Computed variants of a minibinder against Cmr5

The target is the bacterial CRISPR type III-B/RAMP module-associated protein Cmr5.

Target sequence: MMPNIKTLQVIEQQWLDRVVELAEQTMRSSKVYGKQCKDNHWSLKKECPECRAKTSDILQRAQLSNLQNLANSSDSVKALELFIRYQMGRKEGKGWRYTGNSDSSFGSKVIEDFNQLGKWSEQIARDSGESNPKSVHLWLIRLYCGFLSRWFVALKGGEEEVEAVEEE

Starting binder sequence: QDFDDMSPLEQAAYIMATVAKEFLEEYEGFSPESLFDLFKELLKKVDLGDDDENVDFDSEEFSQAFDKILSELL

Computed backbone of the complex, before any changes:
């Protein structure tokens, strides 16, 4: 269910930058946009600067697309949490389990951010008179997942330009 | 039984049952059946990218594996 027009205006005018920043902070701290070599050295490079071994992506872009698609098609926040926890258990879920420079995995940080968006949704619903805070919570999660994908691309993409220049 | 020795279907059921147990312990308003149904609907909406292993989440074999593993975990 979609929030009413007054609520959408409050989000756009007073909360949108915070949602963008929350997604940015999680992407930057988790570093899942980067790559690892066989010895687990992090970099943005196709070859590890320390050992010259080939690197591979920590998280695949498609995994964020899956989350975004589910967020846009699901009416249940708990279902999205369930999905993330399932991904963390899979062999292919290494990116979701990646900690970067923190004690928390990327998957755990995304779930924590969903909870933070829930707290904001309660405040937004009070401020705008929205009768259903869950509709606000889902709307914020959908925005957040979109920003998470955009920050992933932005932080990863600078490396591609550098490598293209160096190949000249 | 070691996880790596399980079939792809058993591995998926084990992960799903483990997460379901955690949800049942952490949240109210869920049952094993409701969590299983919720998982199935979610996983139908995504491409998990497994080249050799398309687990049929609608099969009786899968539901029986989920139920068995969850009952052992609880």

The structures here are models, and every statement about binding rests on computed interface scores, not on experiments.

Variant 1. Phe39 to Tyr in the binder: likely a much poorer binder than the working design, which stays as it was. Phe39 sits on helix 2, where its ring lies against Leu82 and Tyr86 of the target. With Tyr there, the model no longer gives a complex that can be trusted, so the new contacts cannot be read. Tyr keeps the ring but adds a polar hydroxyl, which may be poorly placed beside a greasy residue such as Leu82.

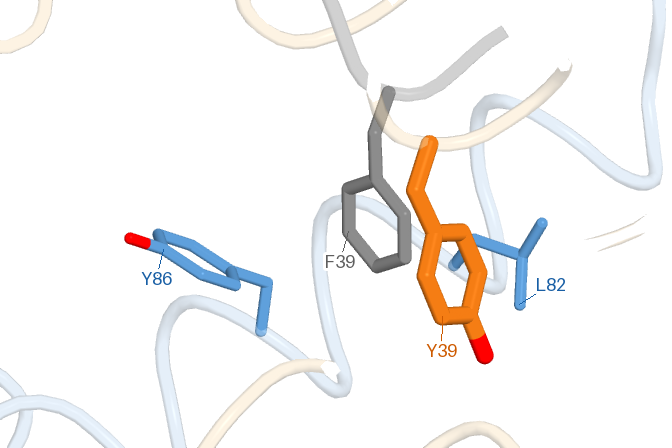
Phe39 to Tyr near target residues Leu82 and Tyr86, with the old side chain in gray, the new one in orange and the target in blue. Here and below, any dashes link polar atoms that lie close in one sampled model; a bond that most other predictions lack is treated as absent in the text.

Variant 2. Scoring Val19 to Ile suggests much poorer binding to the target, so the mutation is dropped. Val19, on helix 1, packs against target Leu82 and Arg85. Ile is also hydrophobic but one carbon larger, and in the model it touches Arg85 and Tyr86 instead, losing Leu82. Elsewhere, binder Tyr27 no longer packs on Glu81, and the Lys45 side chain gives up its hydrogen bond to the backbone of Ser73. The extra bulk may fit badly here.

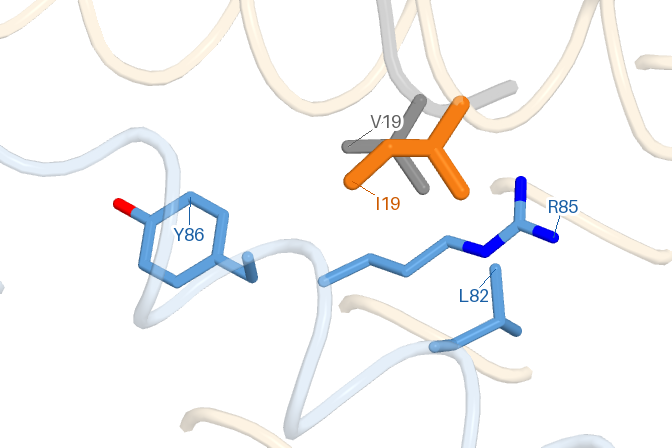
Val19 to Ile beside target residues Leu82, Arg85 and Tyr86.

Variant 3. The likely effect of Leu38 to Met is that binding gets stronger, and Met38 enters the working design. Position 38 is on helix 2, facing Ala79 and Leu82 of the target. Both side chains are hydrophobic, and both pack on the same two residues. The only listed change is a loss, that of the Lys45 hydrogen bond to the Ser73 backbone, so the contacts do not explain the predicted gain.

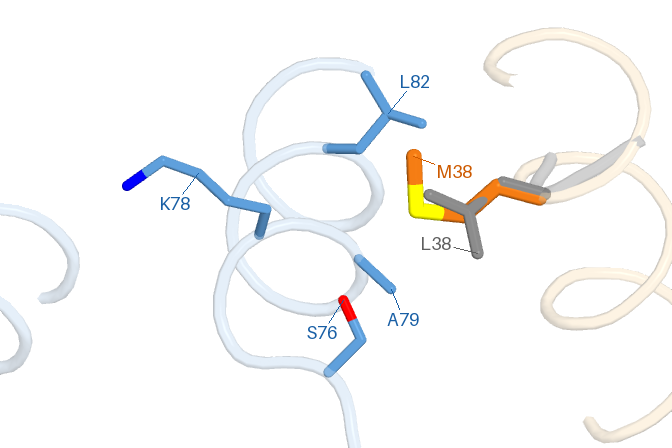
Leu38 to Met among target residues Ser76, Lys78, Ala79 and Leu82.

Variant 4. Binding after the joint mutations Phe23 to Tyr, Glu26 to Tyr and Leu42 to Tyr is predicted to be much weaker, and the working design is unchanged. On helix 1, Phe23 packs on target Lys78, Glu81, Leu82 and Arg85, while Glu26 forms a salt bridge with Arg85 despite lying close to the like-charged Glu81. On helix 2, Leu42 packs on Leu70 and Ala79. No reliable complex emerges with the three tyrosines. Losing the charge pairing and adding bulk at 42 may both matter, but nothing here separates them.

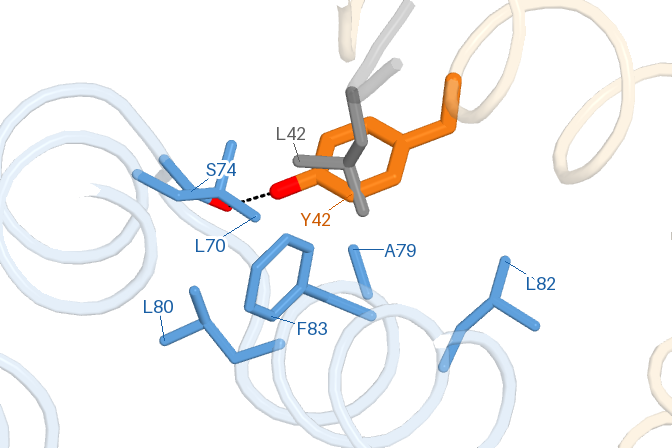
Leu42 to Tyr near target residues Leu70, Ser74, Ala79, Leu80, Leu82 and Phe83.

Variant 5. Seemingly, the affinity of the variant with Phe36 to Leu, Asp37 to Ala and Met38 to Leu is predicted to be about the same as that of the working design, which is kept. Positions 36 and 37, on helix 2, have no steady contact with the target before or after. Leu38 packs on Ala79 and Leu82, just as Met38 does. The Lys45 hydrogen bond to the Ser73 backbone returns, and binder Asp52 no longer sits near the like-charged Glu92. Neither change brings a visible benefit.

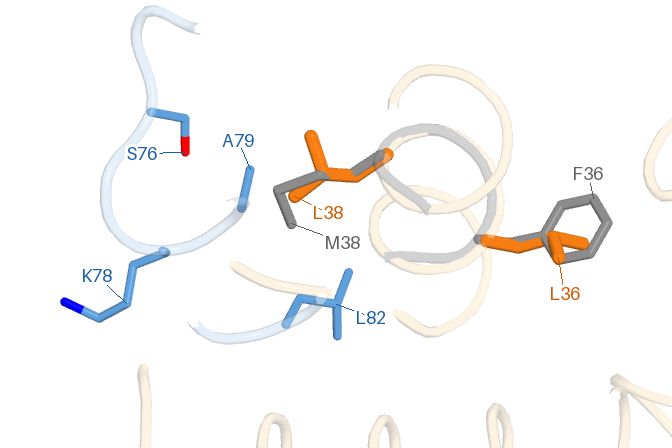
Met38 to Leu and Phe36 to Leu, with target residues Ser76, Lys78, Ala79 and Leu82.

Variant 6. Phe39 to Met yields a binder predicted to grip the target about as firmly as the working design, which is not replaced. Met39 still packs on target Leu82 and Tyr86. An aromatic ring therefore does not seem essential on this part of helix 2; a flexible, uncharged, hydrophobic chain appears to serve as well.

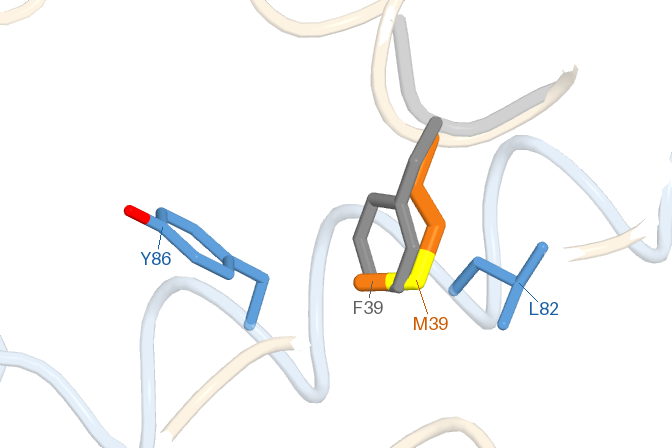
Phe39 to Met beside target residues Leu82 and Tyr86.

Variant 7. Leu35 to His, Phe39 to Trp and Lys45 to Leu in the binder: likely a much poorer binder than the working design, which stands. All three positions are on helix 2. Leu35 packs on target Leu82, Phe39 on Leu82 and Tyr86, and Lys45 on Leu70. The model of the triple variant is too uncertain to show what replaces these contacts. His is more polar than Leu and Trp is bulkier than Phe, either of which could hurt, but the mutations were not tested apart.

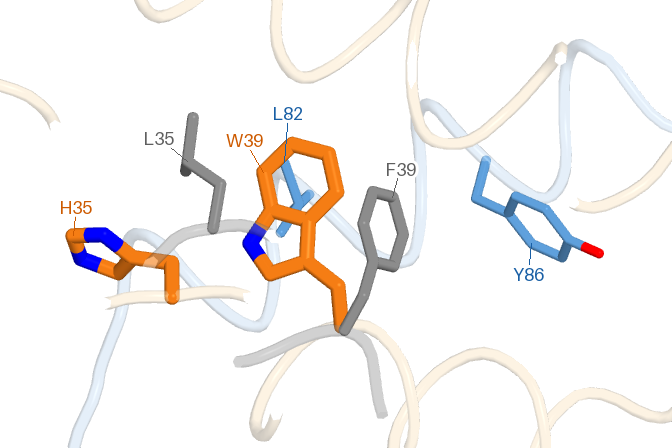
Phe39 to Trp and Leu35 to His near target residues Leu82 and Tyr86, with the variant laid onto the earlier design's pose.

Variant 8. Scoring Phe23 to Leu, Tyr27 to Gln and Phe39 to Met together suggests much poorer binding to the target, and none is kept. Phe23 packs on Lys78, Glu81, Leu82 and Arg85; Tyr27, in the loop after helix 1, packs on Lys78 and Glu81 and hydrogen-bonds to Glu81. The variant's pose is not dependable. Since Phe39 to Met alone is predicted to be neutral, suspicion falls on the loss of one or both aromatic rings at 23 and 27.

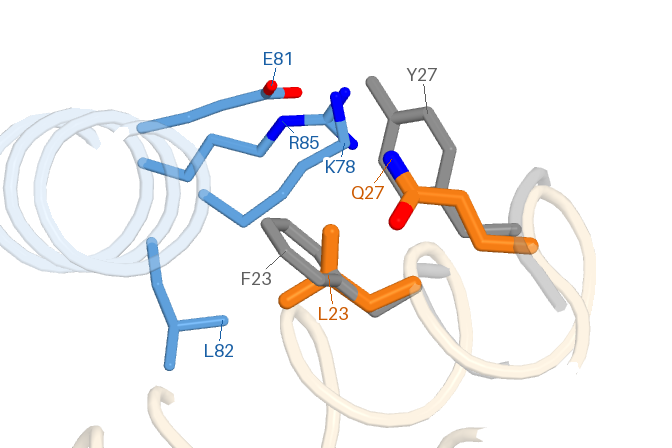
Phe23 to Leu and Tyr27 to Gln near target residues Lys78, Glu81, Leu82 and Arg85, with the variant laid onto the earlier design's pose.

Variant 9. The likely effect of Gln11 to Glu, Met38 to Val and Leu48 to Asp is that binding gets much weaker, so the working design remains. Residue 11, on helix 1, makes only marginal contact with target Lys91 in either form. Val38 hardly reaches Ala79 and Leu82, where Met38 packs well. In the loop after helix 2, Asp48 swaps Leu48's packing on Arg90 for a salt bridge. The shorter side chain at 38 is a plausible cause, though the group hides its share.

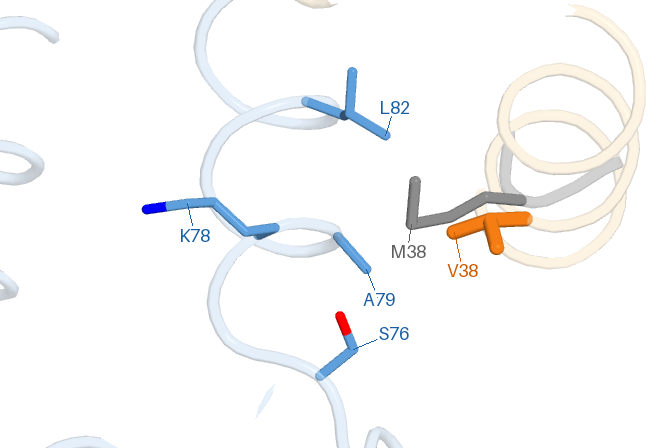
Met38 to Val among target residues Ser76, Lys78, Ala79 and Leu82.

Variant 10. Binding after Glu53 to Ser, Phe57 to Trp and Phe62 to Leu is predicted to be stronger, and all three mutations are carried forward. Glu53, in the loop after helix 2, has a salt bridge with target Arg90 that Ser53 cannot make. Residue 57, in the same loop, only grazes Tyr86 before and after, and residue 62, on helix 3, has no steady target contact. Leu42 now packs on Leu82, while Leu35 no longer does. These contacts do not account for the gain, and no single mutation can claim it.

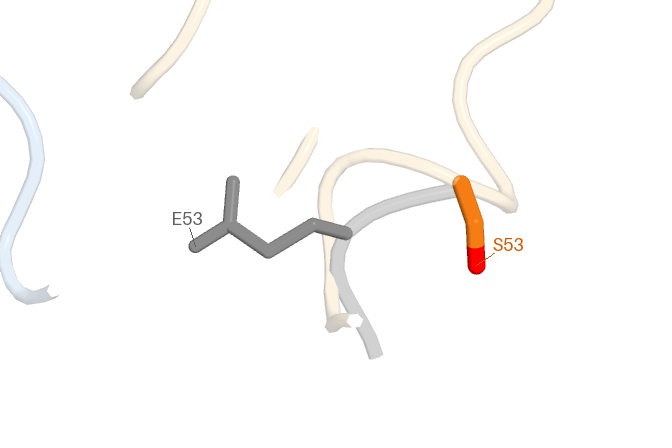
Glu53 to Ser, with the old binder laid onto the new pose and no target residue close enough to be drawn.

Variant 11. Seemingly, the affinity of the Ile15 to Thr variant is predicted to be much lower than that of the working design, which keeps Ile15. This helix 1 residue packs on target Tyr86, Gly89 and Arg90. The modelled complex with Thr15 is unreliable, so its contacts remain unknown. Thr is smaller and more polar than Ile, which may weaken the packing.

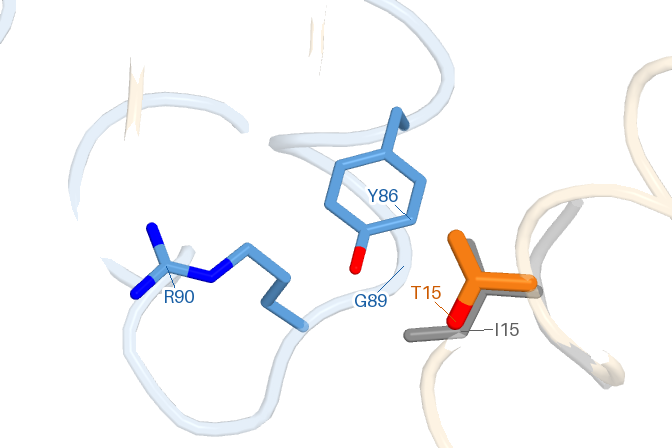
Ile15 to Thr near target residues Tyr86, Gly89 and Arg90, with the variant laid onto the earlier design's pose.

Variant 12. Ile15 to Thr, Thr18 to Ser and Phe39 to Met together yield a binder predicted to grip the target about as firmly as the working design, which is retained. Thr15 keeps its packing on Tyr86 and Gly89 but loses Arg90. Residue 18, on helix 1, has no steady target contact. Met39 keeps Leu82 but not Tyr86, and Leu35 takes over packing on Leu82 from Leu42. Thr15 thus looks tolerable in this company, and the contacts do not show why it fares so differently alone.

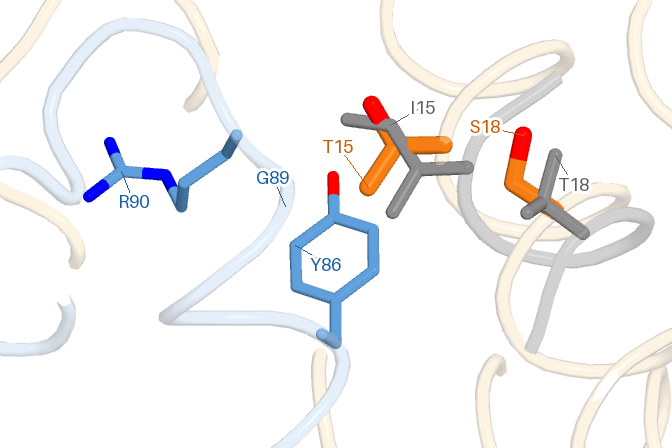
Ile15 to Thr and Thr18 to Ser near target residues Tyr86, Gly89 and Arg90.

Variant 13. Ile15 to Thr, Asp37 to Asn and Leu62 to Ala in the binder: likely on par with the working design, which does not change. Here Thr15 packs on Tyr86, Gly89 and Arg90, just as Ile15 does, while positions 37 and 62 stay clear of the target. Leu35 gains packing on Leu82 and Leu43 loses Phe83. The prediction for Thr15 therefore depends on context, or is simply uncertain.

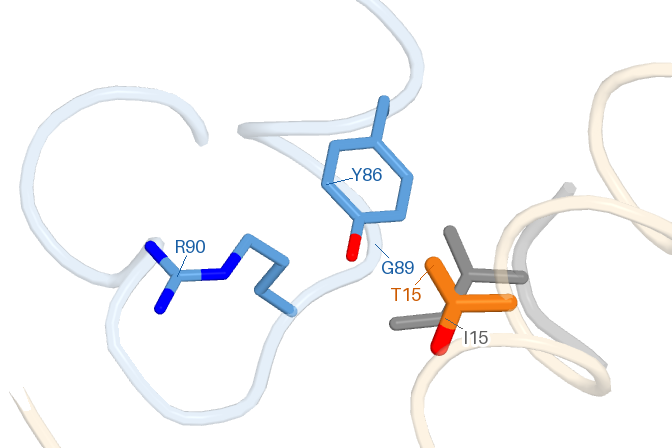
Ile15 to Thr beside target residues Tyr86, Gly89 and Arg90.

Variant 14. Scoring Phe23 to Tyr, Glu26 to Ala and Lys45 to Ala suggests much poorer binding to the target, and the mutations are discarded. Tyr23 gains a hydrogen bond to the backbone of Lys78 but no longer packs on Glu81 or Arg85. Ala26 cannot form Glu26's salt bridge with Arg85, and Ala45 has only slight contact with Leu70. Tyr27 also loses its contacts with Glu81, and Leu42 its packing on Leu82. The lost charge pairing is a likely contributor, but not an isolated one.

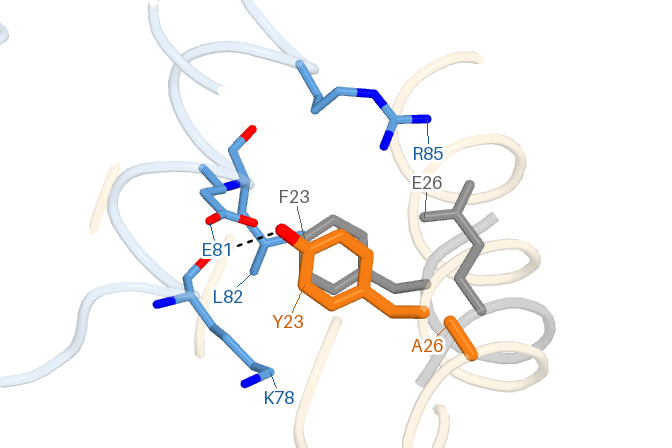
Phe23 to Tyr and Glu26 to Ala near target residues Lys78, Glu81, Leu82 and Arg85.

Variant 15. The likely effect of Phe39 to Met, Leu42 to Val and Asp52 to Thr is that binding gets stronger, and all three join the working design. Met39 packs on Leu82 but not Tyr86. Val42 keeps Leu70, Ala79 and Phe83 while giving up Leu82, which Leu35 now covers. Thr52, in the loop after helix 2, lacks Asp52's salt bridge with Arg90, but the backbone of Leu48 now hydrogen-bonds to that arginine. This may offset the loss; the gain belongs to the group.

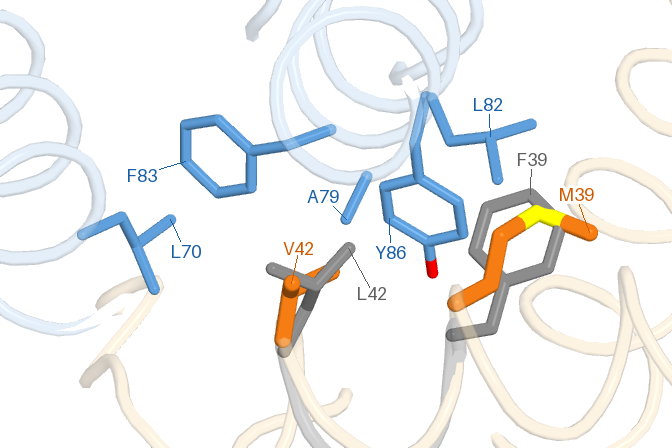
Leu42 to Val and Phe39 to Met near target residues Leu70, Ala79, Leu82, Phe83 and Tyr86.

Variant 16. Binding after Ala12 to Asp, Tyr27 to Val and Leu43 to Asn is predicted to be much weaker, and the working design holds. Ala12, on helix 1, lightly touches Tyr86. Tyr27 packs on and hydrogen-bonds to Lys78 and Glu81, and Leu43, on helix 2, packs on Phe83 and Tyr86. The variant has no trustworthy pose. Putting polar Asn in place of Leu beside two aromatic residues is a likely problem, though the other two mutations may share the blame.

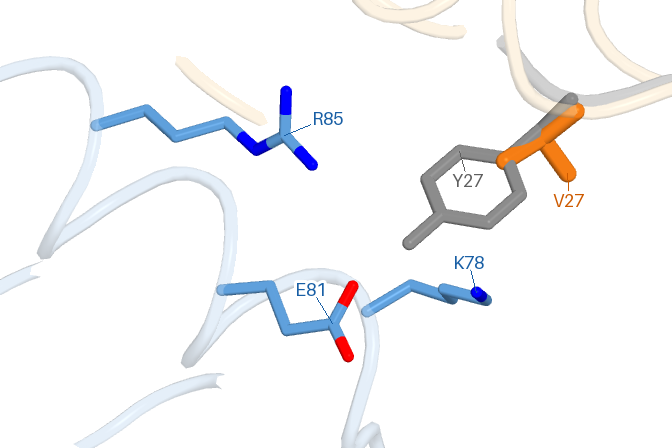
Tyr27 to Val near target residues Lys78, Glu81 and Arg85.

Variant 17. Seemingly, the affinity of the Tyr27 to Phe variant is predicted to be about the same as that of the working design, and Tyr27 stays. Phe27 still packs on Lys78 but loses the hydrogen bonds to Lys78 and Glu81, along with the packing on Glu81. The hydroxyl thus seems dispensable, perhaps because the aromatic ring does most of the work.

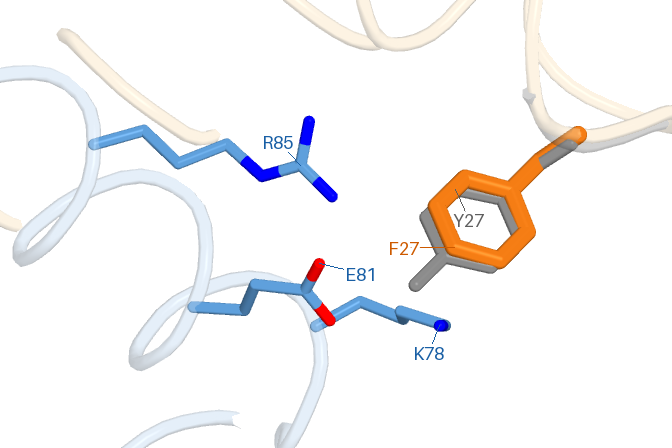
Tyr27 to Phe beside target residues Lys78, Glu81 and Arg85.

Variant 18. Met39 to Lys yields a binder predicted to grip the target much less firmly than the working design, which is left intact. Met39 packs on Leu82. With Lys39 the model settles on no convincing complex. Lys is long, like Met, but carries a positive charge, which is probably unwelcome against a leucine.

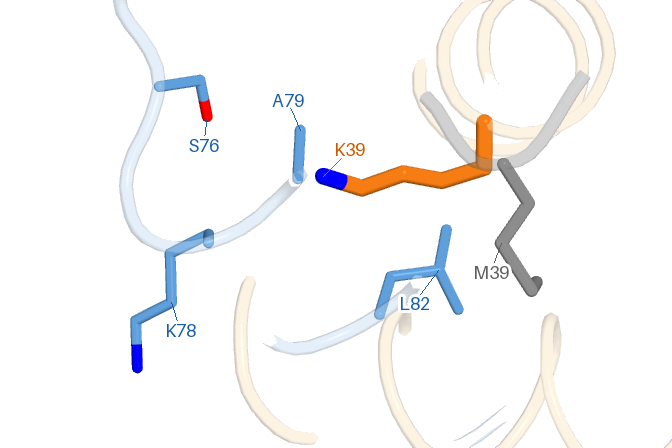
Met39 to Lys near target residues Ser76, Lys78, Ala79 and Leu82.

The best design overall is the one set by variant 15. It carries Met38, Met39, Val42, Thr52, Ser53, Trp57 and Leu62, and is predicted to bind far better than the starting design.

Final binder sequence: QDFDDMSPLEQAAYIMATVAKEFLEEYEGFSPESLFDMMKEVLKKVDLGDDTSNVDWDSEELSQAFDKILSELL

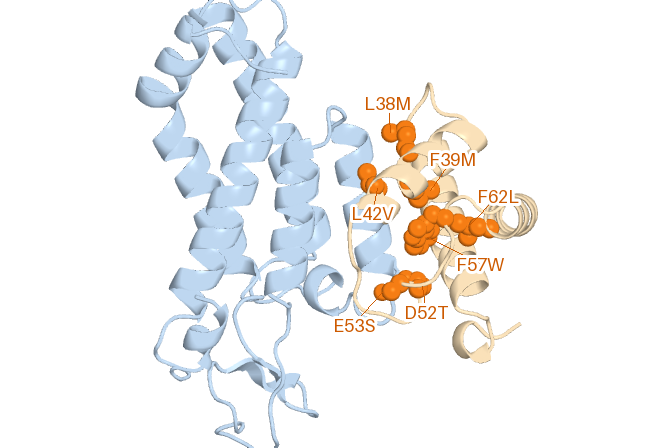
The whole final complex, with the target in pale blue, the binder in pale orange and the side chains that differ from the start as orange spheres.

What this target wants, as far as the predictions go, is a hydrophobic face on helix 2 set against Leu70, Ala79, Leu82, Phe83 and Tyr86, flanked by well-matched charges. At position 38, Leu and Met both serve; Val fared badly, but only in company. Position 39 favors Met or Phe and disfavors Tyr and Lys, each of which fails alone. Position 42 accepts Leu or Val, while Tyr appears only in a failing group. Leu35 and Leu43 are best kept hydrophobic, though their polar replacements were never tested alone.

On helix 1, Val19 is worth keeping, since even Ile is predicted to be costly. Phe23 looks valuable, as both Tyr and Leu there belong to failing groups. Position 27 favors an aromatic ring, with or without the hydroxyl. Ile15 is the safer choice, because Thr fails alone yet passes in two combinations. Glu22 and Glu26 both pair with target Arg85; Glu22 was never varied, and removing Glu26 features only in groups that fail.

Near Arg90, more negative charge is not clearly better: the final design lacks the acids at 52 and 53, keeps Asp50's salt bridge, and packs Leu48 on that arginine. The predictions favor avoiding polar or charged side chains against Leu82, and treating any lesson drawn from grouped mutations as provisional until each is tested alone.